Researcher: A proline sits in a loop between a helix and a strand at this site on a VOC family protein from Cupriavidus. The binder is a nanobody, numbered sequentially along its chain rather than by an antibody scheme.

The target sequence is: MFYGVLHSVFKITLSGGKMFKQTSMRFTHLGIYVRDLRTMVEFYTREFGLLVTDEGIGSTGPRGAFLTGDPAEHHQLVFVEGRDETSKPTTNQISFLIEDLAALRTYAKHCVEDGIPVLLTKNHGNAWSIYIKDPDGNTVEVYCHSPWYIPQPCGKPLDLSASESEILEQTEVLVRATPGWMTREEWLLSMKERLK

The starting nanobody is: QVQLVESGGGLVQAGGSLRLSCAASGSTFPIQALGWYRQAPGKQREVVATSLLGGFIYYADSVKGRFTISRDNDKNTVDLQMNNLKPEDTADYYCRAVTYDRSGTRYDYWGQGTQVTVSS

Predicted structure:
């Protein structure tokens, strides 16, 4: 069926202004409000292997905890008590990188065995992901990189109980059918050039 | 305190079928995972199939396409339909339930087990 339709894609156009170029900055940590500090700390240390580096209480302020999985950073995540019981989440997702597909498949099996609330698993083409809920109802992603890049967004069904070779084959089919694909190595080189 | 009652095990010829059933009772908190594990002689207990409360289902690779798990959240029952059984499926089969209390503490509950023997 033909519709004489304008096929347009909305693209974000950035205004031209001076960029700060004095030093490179790296994102290092995020703080979020939590409903129950103990529950959230226990979940994130148990599930993601984070260490509590310090806990703090202001004289009249809320309790908080600092968590990291990176020895070079005192914290990657800060939990502060004070999230309203009825508030909607403002954080779309929190994401953890896991080392490879074998580890991700093992983590998925762990989630099932421990009854962690799994929302879905997805093949992004450039990454494989499992999405879970934390005790506050935030979406948490555990993911690893595939050998490829494809333009995002992309999210196809993923069965993490399938063998690694099956997952790799399915991903390669998806990738090679998607205009703009490249190897992850090519993507990383292009990004290194663009971020200079 | 969650109690699990299993039924349906037995002796069957290779290529045959069995249906295991498990009923959970006494749960104060939602049962997050309800499923089946097995232990063959001399082997460690392993997951066979598990159904999460939200509908996510996991099958061990060795049983995919042959076994089907079904869960009824209203009755807190979980069944395992086992088709095309092989001698290597011979094991004690255990129903397992996982709950979390309000503080996030995990509780594991196990049935007494039911023996499945697959003869050649």
């Amino acid at each position: 069926m033909f519709y004489g339709v304008l096929h347009s894609v909305f693209k974000i156009t950035l205004s031209g202004g001076k960029m700060f170029k004095q030093t490179s900055m790296r994102f290092t940590h995020l703080g979020i409000y939590v409903r129950d500090l103990r529950t959230m700390v226990e979940f994130y240390t148990r599930e993601f292997g984070l260490l509590v580096t310090d806990e703090g209480i202001g004289s009249t302020g809320p309790r908080g905890a600092f968590l990291t999985g990176d020895p070079a950073e005192h914290h990657q995540l800060v939990f502060v008590e004070g999230r309203d019981e009825t508030s909607k989440p403002t954080t779309n997702q929190i994401s953890f990188l896991i080392e490879d597909l074998a580890a991700l498949r093992t983590y998925a099996k762990h989630c099932v065995e421990d009854g962690i609330p799994v929302l879905l698993t997805k093949n992004h083409g450039n990454a494989w992901s499992i999405y879970i809920k934390d005790p506050d109802g935030n979406t948490v992603e555990v993911y690893c990189h595939s050998p490829w890049y494809i333009p995002q967004p992309c999210g196809k069904p993923l069965d993490l109980s399938a063998s690694e070779s099956e997952i790799l084959e399915q991903t390669e089919v998806l990738v090679r059918a998607t205009p703009g694909w490249m190897t992850r190595e090519e993507w990383l080189l292009s990004m290194k050039e663009r971020l200079k | 305190q969650v109690q699990l009652v299993e039924s349906g095990g037995g002796l069957v010829q290779a290529g045959g079928s069995l249906r295991l059933s498990c009923a959970a009772s006494g749960s104060t908190f939602p049962i997050q995972a309800l499923g089946w594990y097995r232990q063959a002689p001399g082997k460690q207990r392993e997951v066979v199939a598990t159904s999460l409360l939200g509908g996510f289902i996991y099958y061990a690779d060795s049983v995919k396409g042959r076994f089907t798990i079904s869960r009824d959240n209203d009755k807190n029952t979980v069944d395992l339909q086992m088709n095309n059984l092989k001698p290597e499926d011979t094991a004690d089969y255990y129903c397992r339930a996982v709950t979390y209390d309000r503080s996030g503490t995990r509780y594991d509950y196990w049935g007494q087990g039911t023996q499945v023997t697959v003869s050649s």

How do they meet?

Modeller: All structures and binding effects here are computed, not measured. The binder's CDR2 rests against target Val112 and Val118, near that proline, Pro117. CDR3 reaches target Glu113 and Asp114, and framework Lys64 pairs with target Asp159. Each candidate carries substitutions in the template, the best binder so far.

Researcher: What does Ser103 to Leu do in CDR3?

Modeller: It scores level with the template, which stays. Serine only grazes target Thr39 and Glu42, and leucine grazes just Glu42, so the added hydrophobic bulk apparently finds little to rest on.

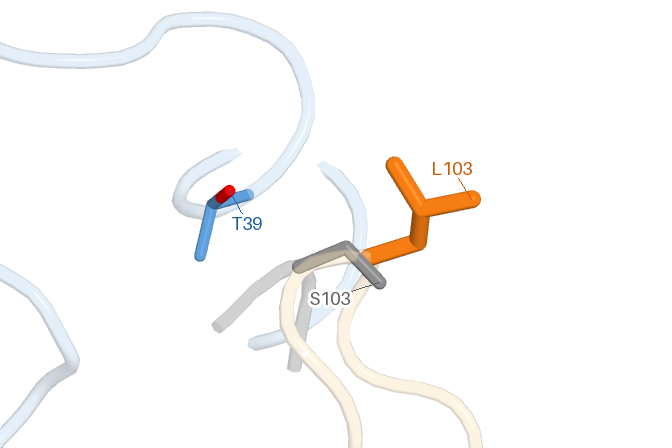
Ser103 to Leu is shown near target Thr39, with the old side chain gray, the new one orange and the target blue. Each close-up shows one of several predicted models, with close polar atoms joined by dashes; the description keeps to bonds found in a majority of the models.

Researcher: And Ala33 to Phe, Tyr58 to Gln and Val98 to Leu, one in each CDR?

Modeller: Predicted binding is far weaker, and the binder cannot be placed reliably. Tyr58 lies against target Lys109, Val112 and Ser161 in the template, while the other two skim the surface. Losing the ring or crowding the interface could be responsible.

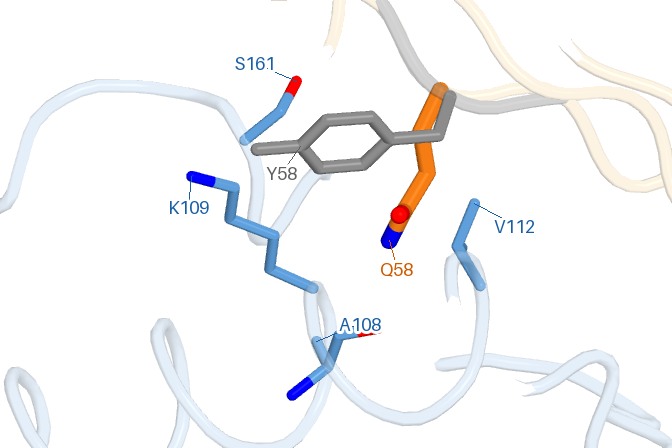
Tyr58 to Gln is overlaid on the template's pose beside target Lys109, Val112 and Ser161.

Researcher: What about Leu52 to Phe and Gly54 to Ser in CDR2, with Ser103 to Arg?

Modeller: This candidate comes out ahead in the prediction and becomes the template. Phe52 keeps leucine's partners, target Val112, Gly115 and Val118. Where glycine has no lasting contact, Ser54 hydrogen-bonds to the backbone of target Val118 and touches Leu119. Arg103 gains a salt bridge to target Asp36 and a backbone hydrogen bond to Thr39, despite the target's positive Arg38 nearby. No single substitution can take the credit.

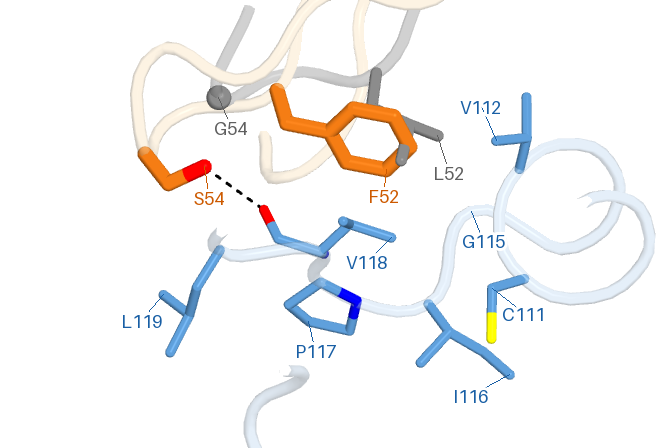
Leu52 to Phe and Gly54 to Ser appear with target Val112, Gly115, Val118 and Leu119.

Researcher: How do Phe56 to Leu, Tyr58 to Phe and Tyr59 to Ser fare in CDR2?

Modeller: They score far below the template, with no dependable pose. The template's Phe56 covers target Val118, Leu120 and Thr121, its Tyr58 meets target Val112, and its Tyr59 brushes target Ser161. Leucine may cover the strand less well, but its effect is not isolated.

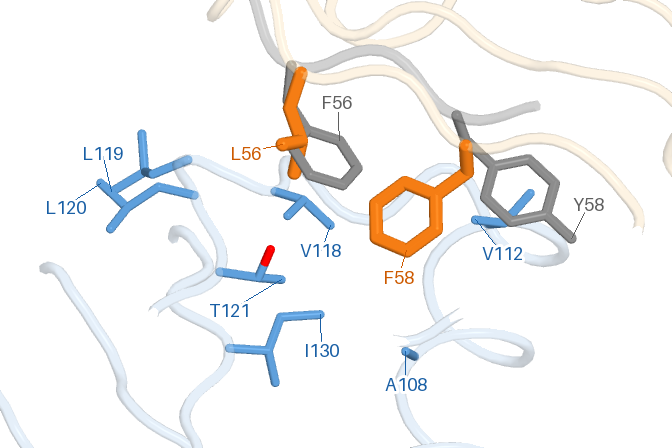
Phe56 to Leu and Tyr58 to Phe are shown by target Val112, Val118, Leu120 and Thr121.

Researcher: And Phe52 to Tyr alone?

Modeller: That is expected to reduce affinity sharply. The ring loses target Val112 and Gly115 and lies against Pro117 and Val118. Only a hydroxyl is added, which suggests this largely nonpolar spot accommodates its polarity or extra length poorly.

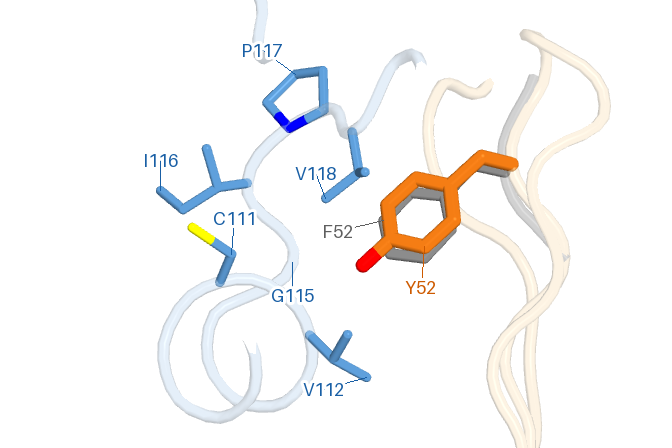
Phe52 to Tyr is shown among target Val112, Gly115, Pro117 and Val118.

Researcher: What follows from Tyr58 to Arg, Val98 to Thr and Arg103 to Ser?

Modeller: The candidate falls far behind in the prediction, and its placement is uncertain. It removes the charge that pairs with target Asp36 and puts more polar groups where the template touches target Val112 and Gly115. Any of these could matter.

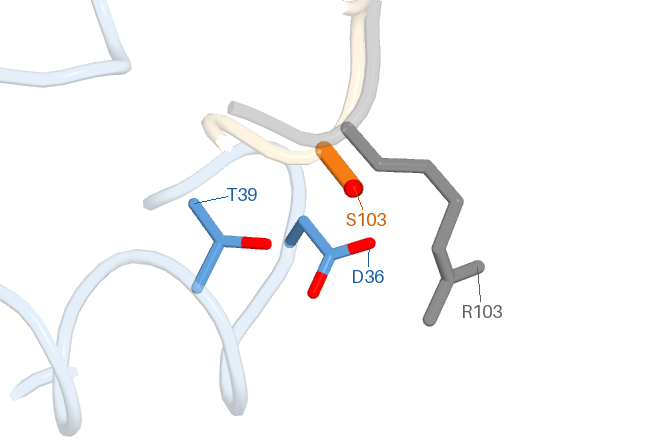
Arg103 to Ser is overlaid on the template's pose near target Asp36 and Thr39.

Researcher: What about Thr50 to Val in CDR2?

Modeller: Predicted binding is essentially unchanged, so threonine stays. Valine sits more snugly against target Val112, but binder Val98 and Tyr100 lose their contacts with target Gly115. Gains and losses may cancel.

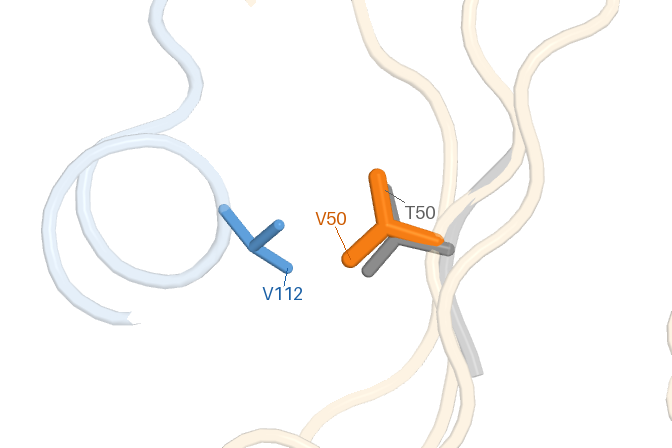
Thr50 to Val appears beside target Val112.

Researcher: And Thr50 to Arg?

Modeller: It is expected to hurt badly. Arginine only skims target Val112 through Gly115, the binder shifts, and the same contacts with Gly115 disappear. A long, charged side chain probably fits poorly where a small one is tolerated.

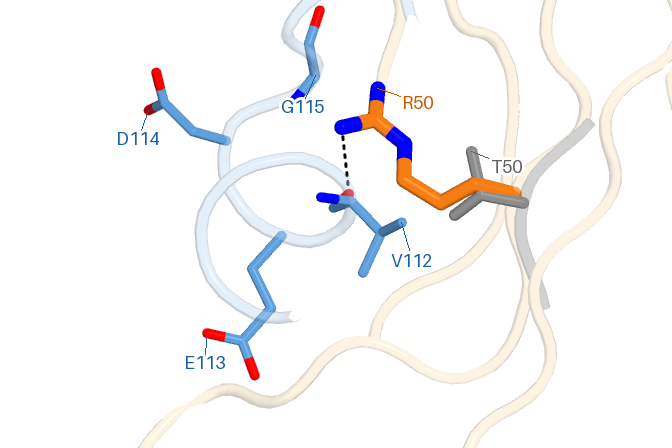
Thr50 to Arg is shown with target Val112, Glu113, Asp114 and Gly115.

Researcher: How about Phe56 to Gln, Tyr58 to Pro and Tyr59 to Val?

Modeller: Together they score below the template. Gln56 still lies along target Val118 to Leu120, and Pro58 still meets target Val112, but Val59 has no steady partner. Position 56 loses target Thr121 and binder Phe52 loses target Val112, so replacing these rings may loosen the wider fit.

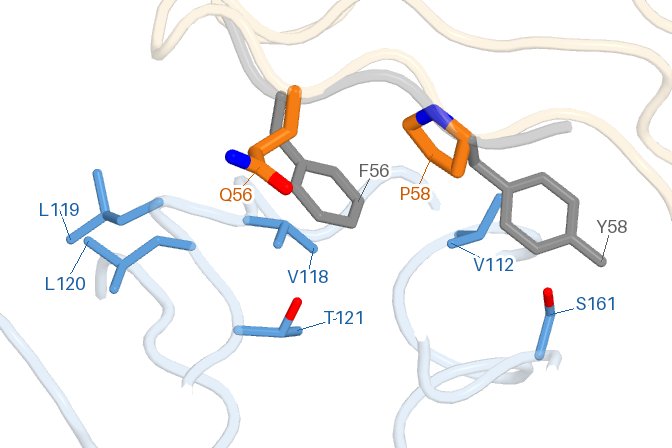
Phe56 to Gln and Tyr58 to Pro appear with target Val112 and Val118 through Thr121.

Researcher: What of Ala33 to Ile, Ser54 to Gly and Arg103 to Ser?

Modeller: Predicted binding is much weaker, and no trustworthy pose emerges. The side chains that bond to target Val118 and Asp36 are gone, while position 33, close to target Gly115, grows bulkier. Lost bonds and crowding are both plausible causes.

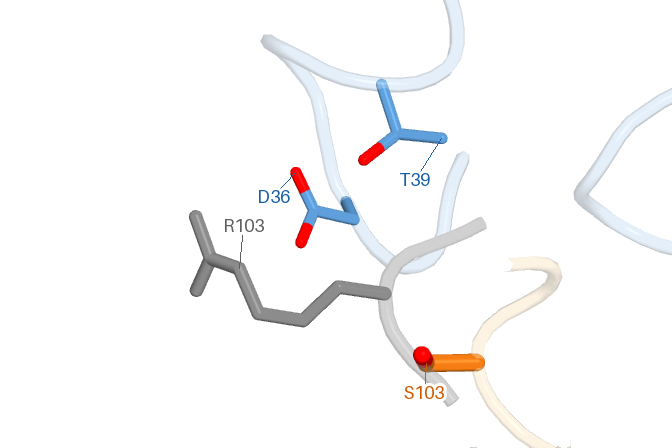
Arg103 to Ser is shown beside target Asp36 and Thr39.

Researcher: What does Phe52 to Gly do?

Modeller: It scores far below the template. Glycine keeps none of the ring's contacts with target Val112, Gly115 and Val118, and binder Ser54 slips off target Leu119. Taken with the tyrosine result, this suggests the spot needs nonpolar bulk of a particular size.

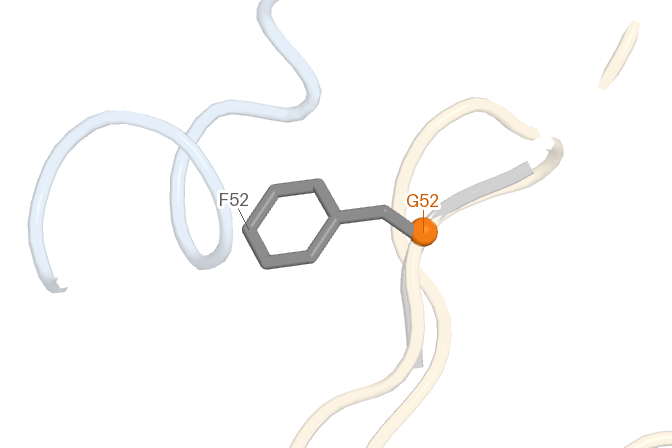
Phe52 to Gly is shown with the old binder overlaid on the new pose and no target residue near enough to draw.

Researcher: And Tyr100 to Trp with Arg106 to Lys in CDR3?

Modeller: The pair comes out about even in the prediction and is not kept. Trp100 retains the hydrogen bond to target Gly115 and the contact with Pro117, adding Ile116. Lys106 preserves the salt bridge and hydrogen bond to target Asp114. Both largely do the jobs of the residues they replace.

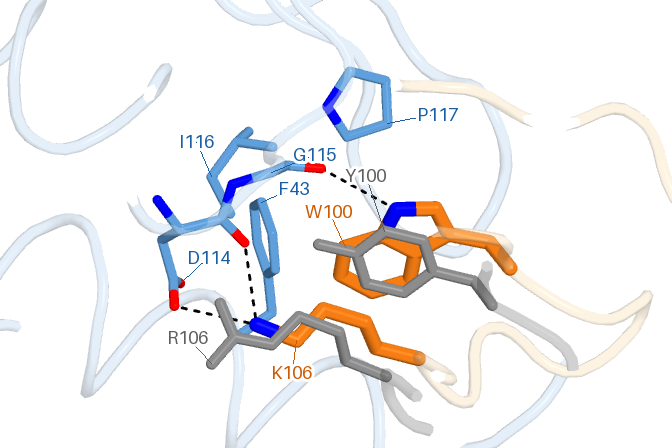
Tyr100 to Trp and Arg106 to Lys appear with target Phe43 and Asp114 through Pro117.

Researcher: What about Arg106 to Lys by itself?

Modeller: It is expected to enhance affinity, and it joins the template. Lysine keeps the hydrogen bond to the backbone of target Asp114, though here it lacks arginine's packing and salt bridge, so the contacts do not explain the gain. The comparison suggests that Trp100 offsets this benefit in the previous candidate.

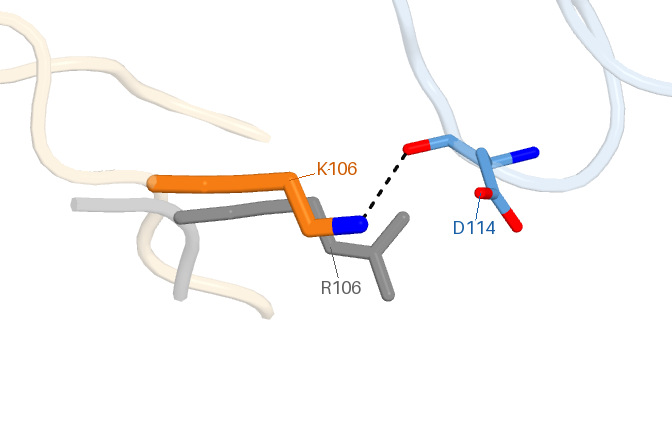
Arg106 to Lys is shown next to target Asp114.

Researcher: How do Ser54 to Ala, Tyr58 to Asp and, in CDR3, Thr105 to Arg fare?

Modeller: They are expected to hurt greatly, and the pose is unresolved. Alanine lacks the hydroxyl that bonds to the backbone of target Val118 and Leu119. Aspartate could bring charge against target Val112, and arginine could be repelled by target Arg38, but these effects cannot be separated.

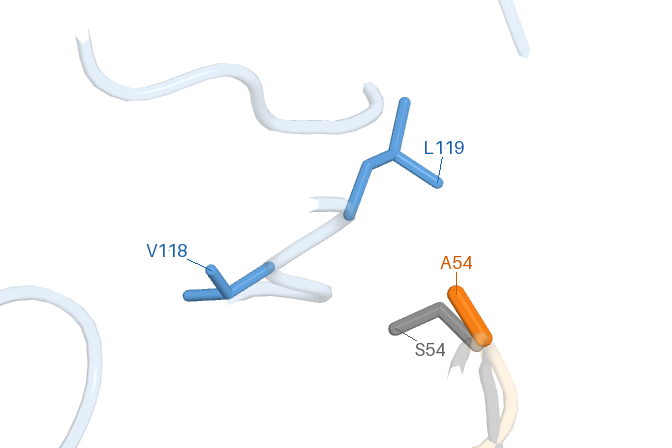
Ser54 to Ala is overlaid on the template's pose by target Val118 and Leu119.

Researcher: And Phe52 to Thr, Phe56 to Tyr and Thr105 to Val?

Modeller: This set comes out far behind in the prediction. Thr52 hydrogen-bonds to the backbone of target Val118 but gives up Val112 and Pro117. Tyr56 keeps phenylalanine's partners, and position 105 remains peripheral. Losing the ring at 52 is the likeliest cause, judging by the glycine candidate.

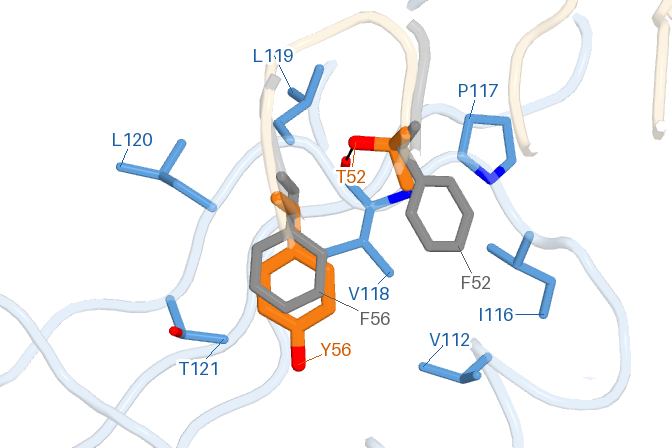
Phe52 to Thr and Phe56 to Tyr appear with target Val112, Pro117, Val118 and Leu120.

Researcher: What happens with Gln32 to Glu in CDR1 and Gly104 to Phe in CDR3?

Modeller: Predicted binding is stronger, and both enter the template. Position 32 rests on target Pro117 either way. Glycine hardly reaches the target, whereas Phe104 nestles against its Thr39, Phe43, Pro117 and Pro135. Covering this mostly hydrophobic patch plausibly explains the gain, though Glu32 may contribute.

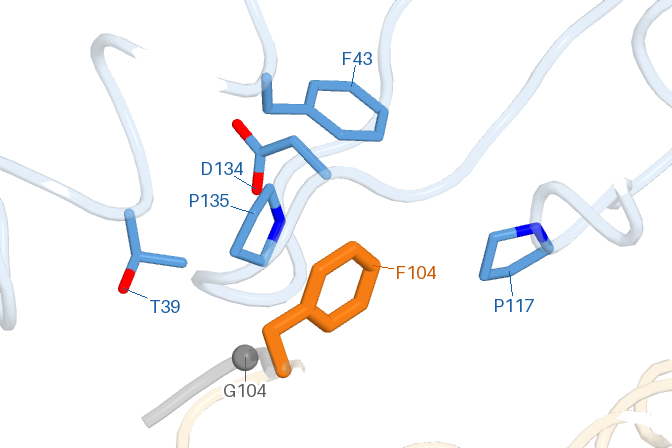
Gly104 to Phe is shown among target Thr39, Phe43, Pro117 and Pro135.

Researcher: What about Phe52 to Trp, Phe56 to Asp and Tyr58 to Phe?

Modeller: They score far below the template, without a reliable placement. Tryptophan may be too large between target Val112 and Val118, and aspartate seems ill suited to target Val118 and Leu120. Position 58 also loses its hydroxyl, on a ring that touches target Val112 and Ser161.

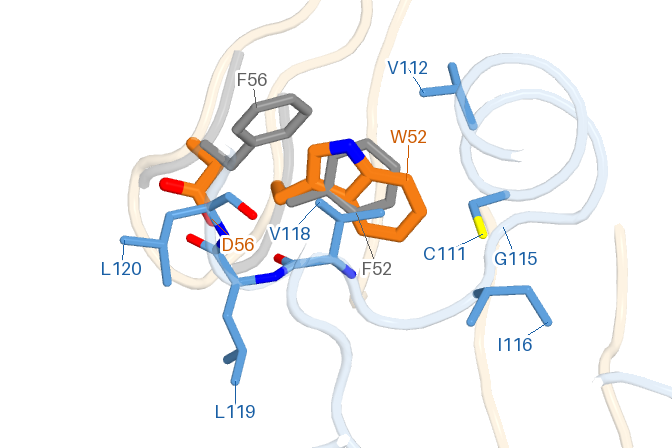
Phe52 to Trp and Phe56 to Asp are overlaid on the template's pose near target Val112, Val118 and Leu120.

Researcher: And Phe56 to Glu with Phe104 to Glu?

Modeller: These are expected to reduce affinity greatly. Glu56 still touches target Val118 and Leu120 and hydrogen-bonds to Thr121, but Glu104 retains only target Pro135. Binder Glu32 gains a salt bridge to target Lys133, while binder Lys106 loses the one it makes to target Asp114 in this template. The new polar contacts apparently cannot repay the lost hydrophobic cover.

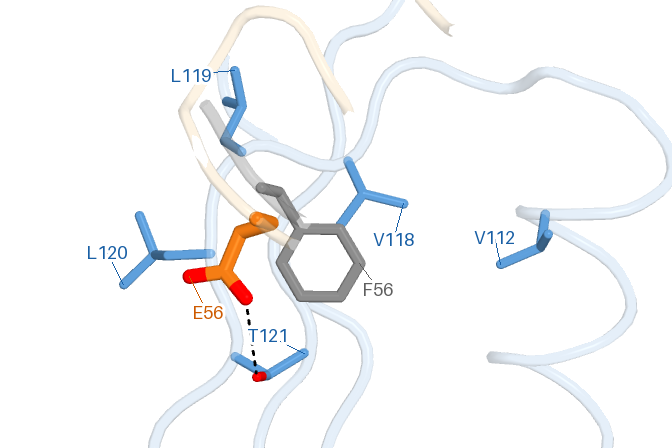
Phe56 to Glu appears beside target Val118, Leu120 and Thr121.

Researcher: Which design is best overall?

Modeller: The one combining Gln32 to Glu, Leu52 to Phe, Gly54 to Ser, Ser103 to Arg, Gly104 to Phe and Arg106 to Lys. It scores far above the starting nanobody, and its interface is predicted with confidence.

Its sequence is: QVQLVESGGGLVQAGGSLRLSCAASGSTFPIEALGWYRQAPGKQREVVATSFLSGFIYYADSVKGRFTISRDNDKNTVDLQMNNLKPEDTADYYCRAVTYDRRFTKYDYWGQGTQVTVSS

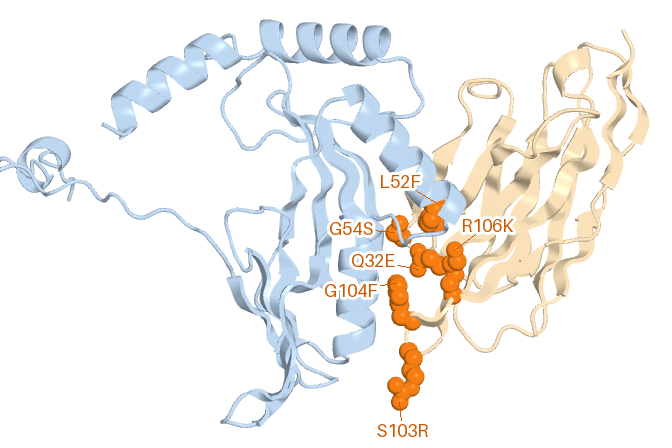
The whole complex shows the target in pale blue and the binder in pale orange, with side chains that differ from the start as orange spheres.

Researcher: So what does this target want from a binder?

Modeller: The predictions favor aromatic rings on its hydrophobic patches. The clearest case is binder Phe52, against target Val112, Gly115 and Val118. Phe56 on the target's strand, Tyr58 on target Val112 and Phe104 by target Phe43, Pro117 and Pro135 also appear important, though that evidence comes from combined substitutions.

Around the rings, they favor polar anchors: Ser54 and Tyr100 bonding to the target's backbone, and Lys106 and Lys64 facing target Asp114 and Asp159. Arg103 is carried along, but its salt bridge is not among the final design's steady contacts.

They disfavor glycine or tyrosine at binder position 52, arginine at 50, acidic side chains at 56 and 104 together, and possibly bulk at 33. The safest reading is to preserve the rings and add contacts around them.